# Side-chain swaps in a minibinder against a DUF4365 domain-containing protein

The target is a DUF4365 domain-containing protein from Actinomycetes.

Target sequence: MTKSAGEHWVCSVLASAGWGAALTRDGLERTDILAVRADGTRRMIEVQVKAASPMPRPNWRCGTKTQLPSLSDREWFVFVALDPTPGQAPTSYVVPRDHVWAAAWMEHQAWLTEPGVPPGKRNTGFDQARVYAPTWEGYRDAWDLLEQPTSQCPVRLPQAWRAWVDDPRVGLPPGHPWGDGLPDWQAVEGP

Starting binder: QSEREDLMMILAEVFLDELKSIGDDPDVREARELYEAFKAAYAAGDEDAMMDILQKMYKLMRANQ

The predicted pose of the binder on its target:
């Protein structure tokens, strides 16, 4: 199934990048993979995988359970867009949990409040929030981000979203740590 | 002992160490009991029990964060 394919792909990449990775069993919230650096430091990461079946415009539901704050400096998501051709490598996006919380909330809030939309016309709850692949472009194959704590990662969300942080229409989710200090905003241009 | 079992042992040690640092006395005691049970499962080669215990230790650690 799509979830299993995504999880095994992520485990494979983590292993090749020097992590010992263990898939957790069903019923464990917040994480699908526990991984430890193989270099003797015993540095650990906690990874949740969200996989999308093959489609022209990959996207992932990032509802309120995905929008939960981090409990540690080592919580990550990997978003996986499966290729329609068996044997072709999926696309992966490596994103800190707090960046996912912000992005999912901001993309949905911006949609709810889009200028020109009549009041009350858009009223879908945040549990139905979706994030689309262009939002994650700066995180494509960003396995190098795993070399540091999540709190030290730059923001790689689209450059235009930097202005949303200060825009009363959008802003940040309530209580988000970026409210106490915004990391460097380092949007990455695509190929 | 397999590479996977050794990985799970390392994870259990990480969880125990963190719980000793952040947990209150009852949770540290529970973490130590879980770790002793984990070592017994490891000696027996019982990977299902090892993962079951590991996930309990993870949940305990998470509840203290």
């Amino acid at each position: 199934m799509t979830k299993s394919a995504g999880e095994h792909w992520v485990c494979s990449v983590l292993a090749s990048a020097g992590w010992g990775a263990a898939l957790t069993r069903d019923g464990l919230e917040r994480t699908d993979i526990l991984a430890v650096r193989a270099d003797g430091t015993r540095r650990m990461i906690e990874v949740q995988v969200k996989a999308a079946s093959p489609m022209p415009r990959p996207n992932w539901r990032c509802g309120t359970k995905t929008q939960l704050p981090s409990l540690s400096d080592r919580e990550w998501f990997v978003f996986v867009a499966l290729d329609p051709t068996p044997g072709q490598a999926p696309t992966s996006y490596v994103v800190p949990r707090d960046h996912v919380w912000a992005a999912a909330w901001m993309e949905h809030q911006a949609w709810l409040t889009e200028p020109g939309v009549p009041p009350g016309k858009r009223n879908t709850g945040f549990d139905q929030a979706r994030v689309y692949a262009p939002t994650w472009e700066g995180y494509r194959d960003a396995w190098d981000l795993l070399e540091q704590p999540t709190s030290q990662c730059p923001v790689r969300l689209p450059q235009a979203w930097r202005a949303w942080v200060d825009d009363p229409r959008v802003g940040l989710p309530p209580g988000h740590p970026w409210g106490d200090g915004l990391p460097d905003w380092q949007a990455v241009e695509g190929p | 002992q397999s590479e996977r079992e050794d990985l799970m042992m390392i994870l259990a040690e990480v969880f125990l160490d963190e719980l000793k640092s952040i947990g209150d006395d009852p949770d540290v005691r529970e973490a130590r009991e879980l770790y002793e049970a984990f070592k017994a499962a490891y000696a027996a080669g019982d990977e299902d029990a090892m993962m079951d215990i590991l996930q309990k230790m993870y949940k305990l650690m998470r509840a203290n964060q």

Every structure and every effect on binding described here comes from computation, not from experiment.

## Glu13 to Arg and Lys59 to Glu

In the starting binder, the initial reference, Glu13 on helix 1 forms a salt bridge with target Arg42, and Lys59 on helix 3 rests against target Leu28. Reversing both charges likely makes a much looser binder. The mutant has no reliable modelled placement on the target. Repulsion between the new arginine and target Arg42 is plausible, though either swap could be responsible.

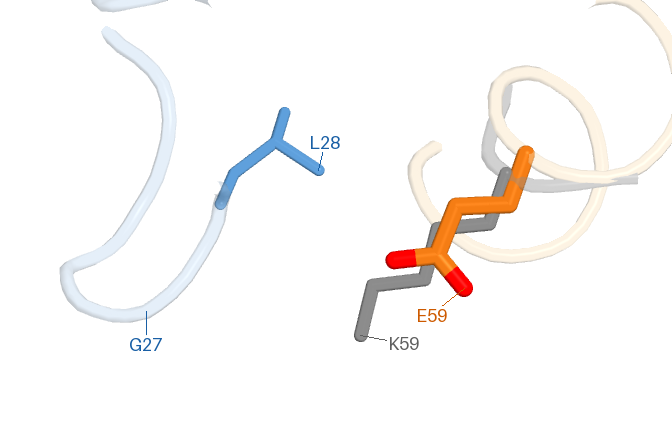
Lys59 to Glu near target Gly27 and Leu28, with the old side chain gray, the new one orange and target residues blue. These views use one predicted model apiece and draw its polar contacts as dashes; the text goes by what most predictions agree on, which may be fewer bonds.

## Leu7 to Met and Glu13 to Leu

Binder Leu7, on helix 1, covers target strand residues Gly20, Ala21, Ala22 and Val36, while Glu13 pairs with target Arg42. Next to the reference, this mutant is predicted to bind worse. Methionine covers the same patch, and Leu13 still touches the arginine but cannot complement its charge. The missing salt bridge is the likelier cost.

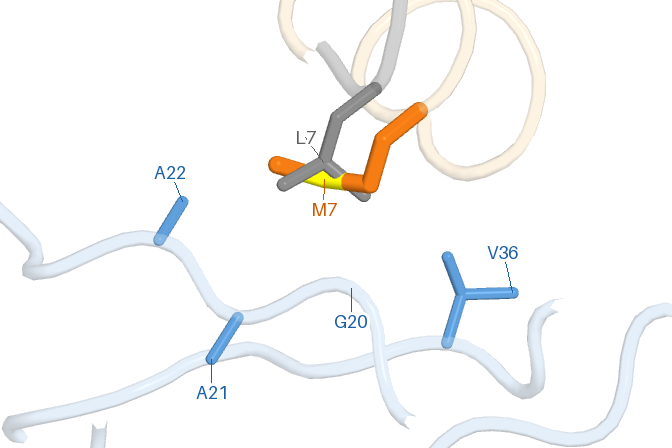
Leu7 to Met beside target Gly20, Ala21, Ala22 and Val36.

## Glu13 to Ile and Tyr58 to Trp

Binder Glu13 again starts from its salt bridge. Tyr58, on helix 3, lies against target Leu28, Thr31, Leu34 and Glu46, hydrogen bonding to the last. With both swaps, the binder is expected to bind far less readily. No dependable bound arrangement emerges, so lost charge pairing and crowding by the larger ring remain conjectures.

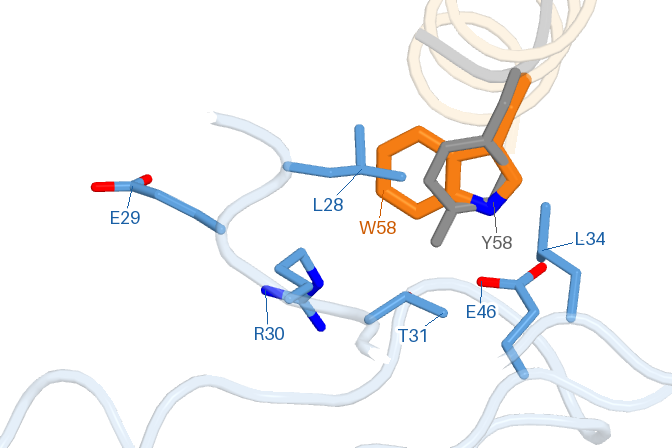
Tyr58 to Trp among target Leu28, Thr31, Leu34 and Glu46.

## Gln65 to Glu

The binder's C-terminal Gln65 only grazes target loop residues Leu71, Ser72 and Arg74. Glutamate here likely makes a looser binder than the reference. It forms a salt bridge with target Arg74, which binder Met61 now also touches, but binder Glu18 loses its own bridge to that arginine. The swap may merely trade one ion pair for a less useful one.

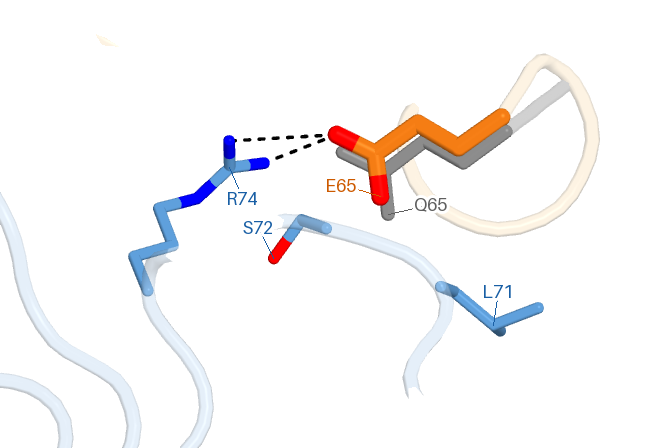
Gln65 to Glu near target Leu71, Ser72 and Arg74.

## Phe15 to Val and Gln65 to Glu

The same terminal swap accompanies a change at binder Phe15, on helix 1, which contacts target strand residues Leu34 and Met44. Compared with the reference, the mutant is predicted to bind better, and both swaps are carried forward. Val15 retains only target Met44, which binder Met61 now reaches too. Glu65 again takes target Arg74 from binder Glu18, and sits near the like-charged target Glu46. Since Glu65 alone was unfavorable, valine appears to make the difference, perhaps by letting the helices settle around target Met44.

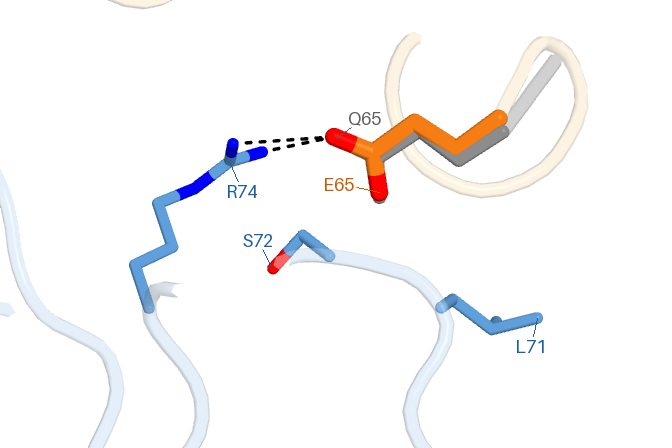
Gln65 to Glu, in the double mutant, beside target Leu71, Ser72 and Arg74.

## Lys59 to Arg and Glu65 to Asp

In the new reference, binder Lys59 touches target Leu28 and hydrogen bonds to the backbone of target Gly27, while Glu65 pairs with target Arg74. After these swaps, modelled binding comes far less readily. Arg59 lacks the backbone bond, and binder Val15 leaves target Met44. Asp65 keeps the salt bridge, and binder Glu18 regains its own. Both charges are conserved, so side-chain length and shape probably matter.

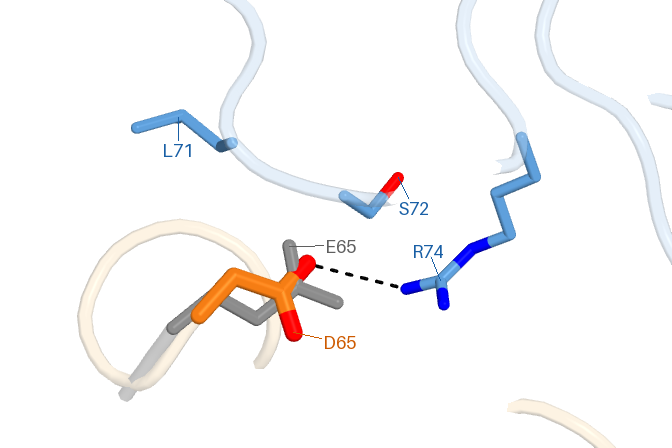
Glu65 to Asp near target Leu71, Ser72 and Arg74.

## Ile10 to Leu and Gln55 to Lys

Binder Ile10, on helix 1, contacts target Val36 and Arg42. Gln55, on helix 3, lies along target loop residues Arg25 and Leu28 and hydrogen bonds to the former's backbone. The pair likely loosens binding relative to the reference. Leu10 keeps the same neighbors, but Lys55 shifts to target Thr24 and Asp26, forming a salt bridge with the latter. Binder Met51 and Asp52 both lose target Arg25, suggesting that the new bridge costs a better grip on the loop.

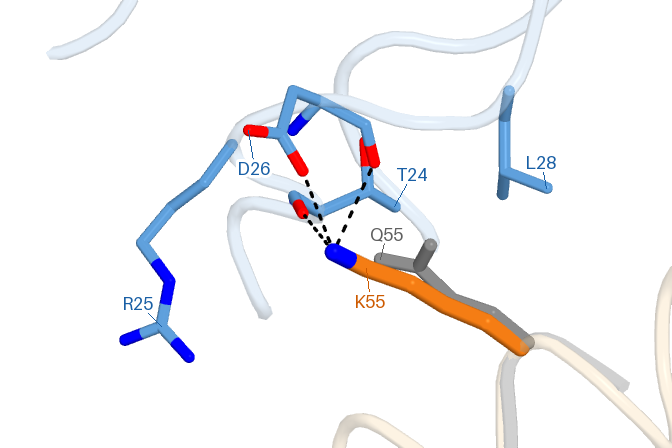
Gln55 to Lys beside target Thr24, Arg25, Asp26 and Leu28.

## Leu7 to Thr

Binder Leu7 in the reference lies over target Gly20, Ala21 and Ala22. The threonine mutant is predicted to bind better and becomes the reference. Thr7 touches only the first two, while binder Asp48, on helix 3, gains a backbone hydrogen bond to target Arg25. A shorter, β-branched side chain may seat the binder more comfortably against this flat patch.

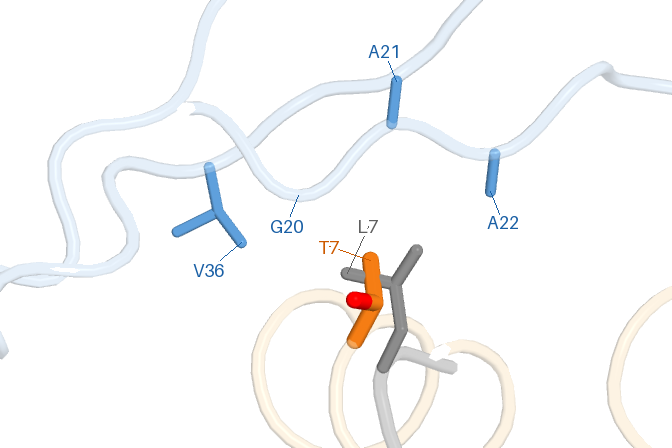
Leu7 to Thr near target Gly20, Ala21, Ala22 and Val36.

## Leu11 to His and Asp48 to Glu

Binder Leu11, on helix 1, nestles among target Leu34, Ala35, Val36 and Met44. Asp48 holds target Arg25 through a salt bridge and a backbone hydrogen bond. So altered, the binder is expected to bind much less readily. His11 hydrogen bonds to the backbone of target Val36 but loses Met44, Glu48 keeps only the salt bridge, and binder Tyr58 loses its hydrogen bonds. A polar ring probably suits this hydrophobic site poorly, although its effect is not isolated.

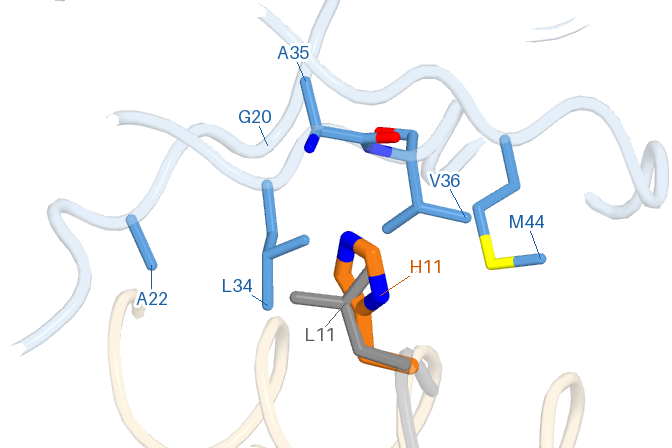
Leu11 to His among target Leu34, Ala35, Val36 and Met44.

## Asp52 to Leu and Arg62 to Phe

On helix 3, binder Asp52 pairs with target Arg25, while Arg62 pairs with target Glu46 and Glu75 and touches Leu71 near the like-charged Arg30. These swaps likely yield a looser binder than the reference. Leu52 hardly reaches its former partner, Phe62 retains only target Leu71, and binder Met61 loses target Met44 and Arg74. The hydrophobic replacements seem to offer little in return for the salt bridges.

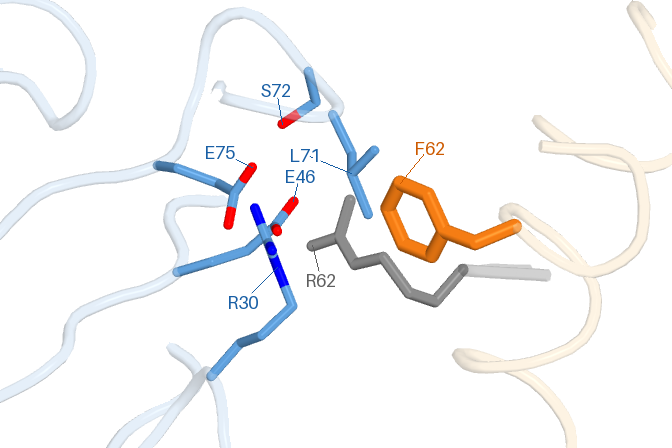
Arg62 to Phe near target Arg30, Glu46, Leu71 and Glu75.

## Leu11 to Val and Leu54 to Phe

Binder Leu11 spans the target's hydrophobic strand patch, and Leu54, on helix 3, shares target Leu34 with it. Beside the reference, this mutant is predicted to bind far worse. Val11 reaches only that leucine, Phe54 finds no new partner, and binder Val15 and Met61 both lose target Met44. Valine may be too short to fill the site, and the added ring does not appear to compensate.

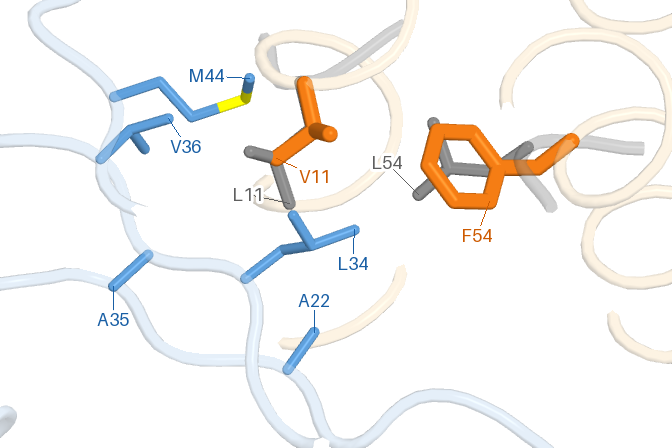
Leu11 to Val and Leu54 to Phe around target Leu34, Val36 and Met44.

## Val14 to Phe and Tyr58 to Arg

Binder Val14, on helix 1, contacts target Arg42 and Met44. Tyr58 sits against target Leu28 and Leu34 and hydrogen bonds to Thr31 and Glu46. With both replaced, the binder is expected to bind far less readily. Phe14 adds target Arg43, and Arg58 forms a salt bridge with target Glu46 but leaves Leu28. Binder Asp48 and Gln55 lose their hydrogen bonds to target Arg25, hinting that the new side chains displace the binder.

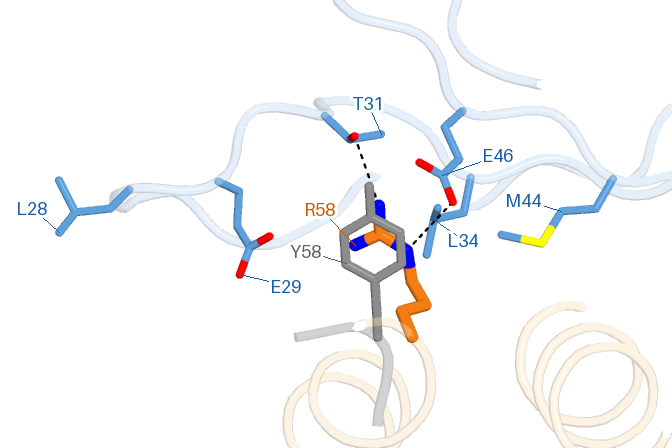
Tyr58 to Arg among target Leu28, Thr31, Leu34, Met44 and Glu46.

## Leu54 to Lys and Tyr58 to Phe

Binder Leu54 and Tyr58 both lean on target Leu34 from helix 3. Swapping them likely gives a much looser binder than the reference. Lys54 only skims target Leu23 and Leu34, while Phe58 keeps most of the ring's contacts but has no hydroxyl for hydrogen bonding. Placing a charge beside the hydrophobic patch may be costly, but the two effects cannot be separated.

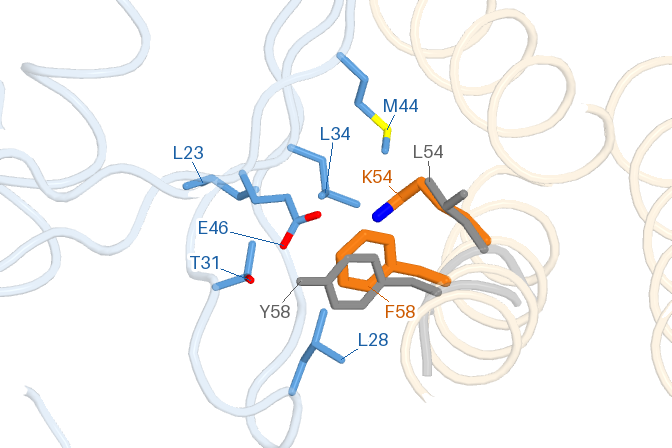
Tyr58 to Phe and Leu54 to Lys near target Leu23, Leu28, Leu34 and Glu46.

## Leu11 to Val and Glu13 to Tyr

On helix 1, binder Leu11 occupies the strand patch and Glu13 pairs with target Arg42. Against the reference, the mutant's predicted binding is far worse. Val11 loses target Ala35 and Met44, Tyr13 makes no lasting contact, and binder Leu54 slips off target Leu34. Thinner packing and the absent salt bridge could both contribute.

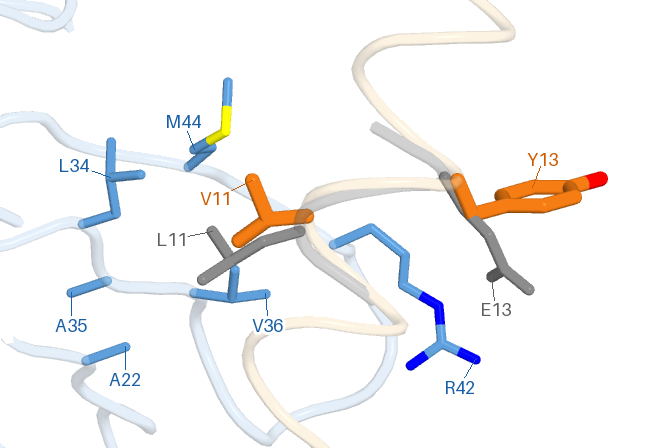
Leu11 to Val and Glu13 to Tyr near target Leu34, Val36, Arg42 and Met44.

## Thr7 to Ile and Glu18 to Gln

Binder Thr7 touches target Gly20 and Ala21, while Glu18, farther along helix 1, only brushes target Arg74. With these swaps the binder is expected to bind more readily, and both enter the reference. Ile7 contacts only target Gly20, and Gln18 remains peripheral. The contacts do not explain the gain.

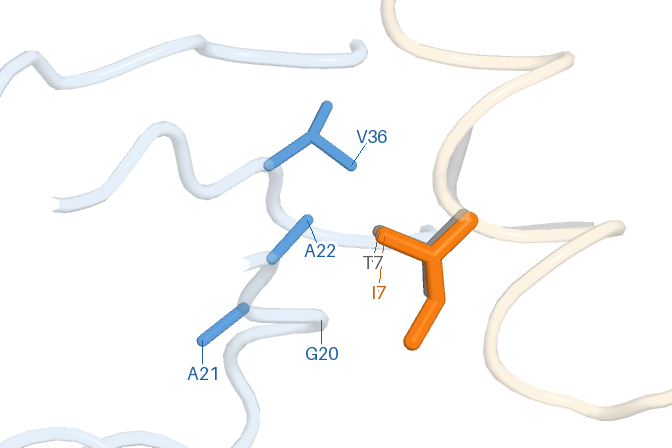
Thr7 to Ile beside target Gly20, Ala21, Ala22 and Val36.

## Ile7 to Thr and Arg29 to Lys

Binder Ile7 rests on target Gly20, whereas Arg29, on helix 2, has no regular partner on the target. The swaps likely make the binder neither tighter nor looser, and the reference stands. Thr7 regains target Ala21, and Lys29 stays off the interface. Either β-branched residue seems to serve at position 7, which hints that Gln18 contributed to the preceding gain.

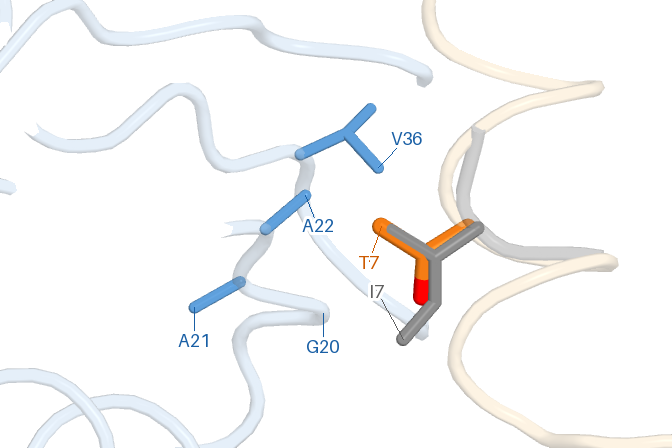
Ile7 to Thr beside target Gly20, Ala21, Ala22 and Val36.

## Arg4 to Leu and Tyr58 to Val

Binder Arg4, early in helix 1, hydrogen bonds to the backbone of target Leu23. Tyr58 contacts target Leu28 and Leu34 and hydrogen bonds to Thr31 and Glu46. Next to the reference, this mutant is predicted to bind better, and both swaps are kept. Leu4 settles on target Ala22, Val58 touches only target Leu28, and binder Arg62 gains a hydrogen bond to the backbone of target Glu29. The tyrosine is evidently dispensable in this combination. Added hydrophobic contact at position 4 or extra room at 58 could account for the gain.

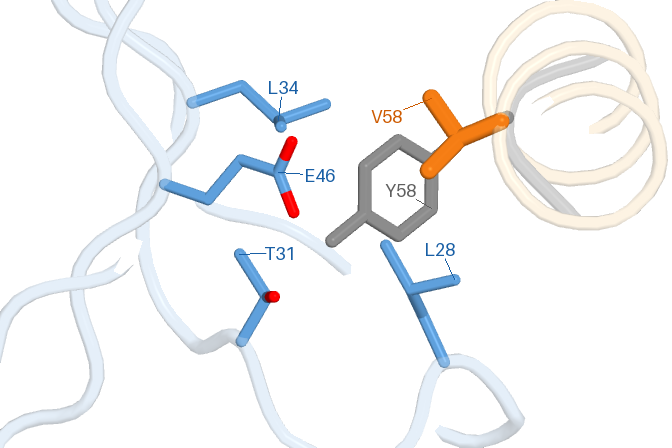
Tyr58 to Val near target Leu28, Thr31, Leu34 and Glu46.

## The resulting binder and what the target wants

The last mutant is the best overall, with a confidently modelled interface and far better predicted binding than the start. It carries Arg4 to Leu, Leu7 to Ile, Phe15 to Val, Glu18 to Gln, Tyr58 to Val and Gln65 to Glu.

Final binder: QSELEDIMMILAEVVLDQLKSIGDDPDVREARELYEAFKAAYAAGDEDAMMDILQKMVKLMRANE

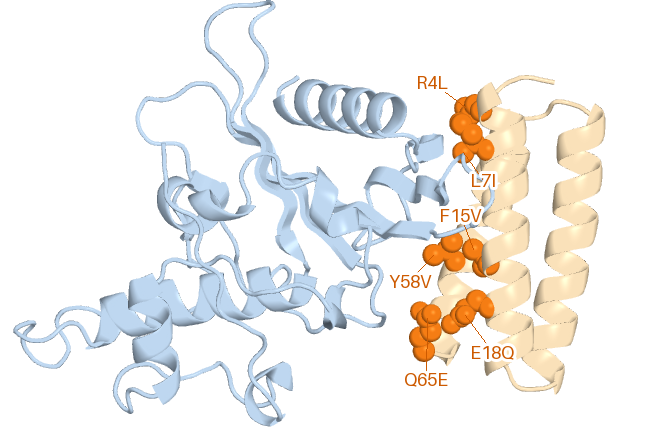
The final complex, with the target pale blue, the binder pale orange and side chains that differ from the start as orange spheres.

The predictions favor aliphatic side chains against the target's strands. Binder Leu11 spans target Leu34, Val36 and Met44, supported by Ile10, Val14, Val15, Leu54 and Met61. Threonine or isoleucine suits binder position 7 over target Gly20. Leucine at 4 is favored together with valine at 58.

Around this core, they favor binder acids facing target arginines: Glu13 with Arg42, and Asp48 and Asp52 with Arg25. Glu65 pairs with target Arg74 but helps only, if at all, in combination. Binder Gln55, Lys59 and Arg62 hydrogen bond to the backbone of the target loop from Arg25 to Glu29, and Arg62 also pairs with target Glu46.

On evidence mostly from paired swaps, the predictions disfavor removing the acid at binder position 13, shortening or polarizing Leu11, placing a ring or charge at 54, and putting tryptophan, phenylalanine or arginine at 58. A new salt bridge is also best avoided when it displaces existing contacts.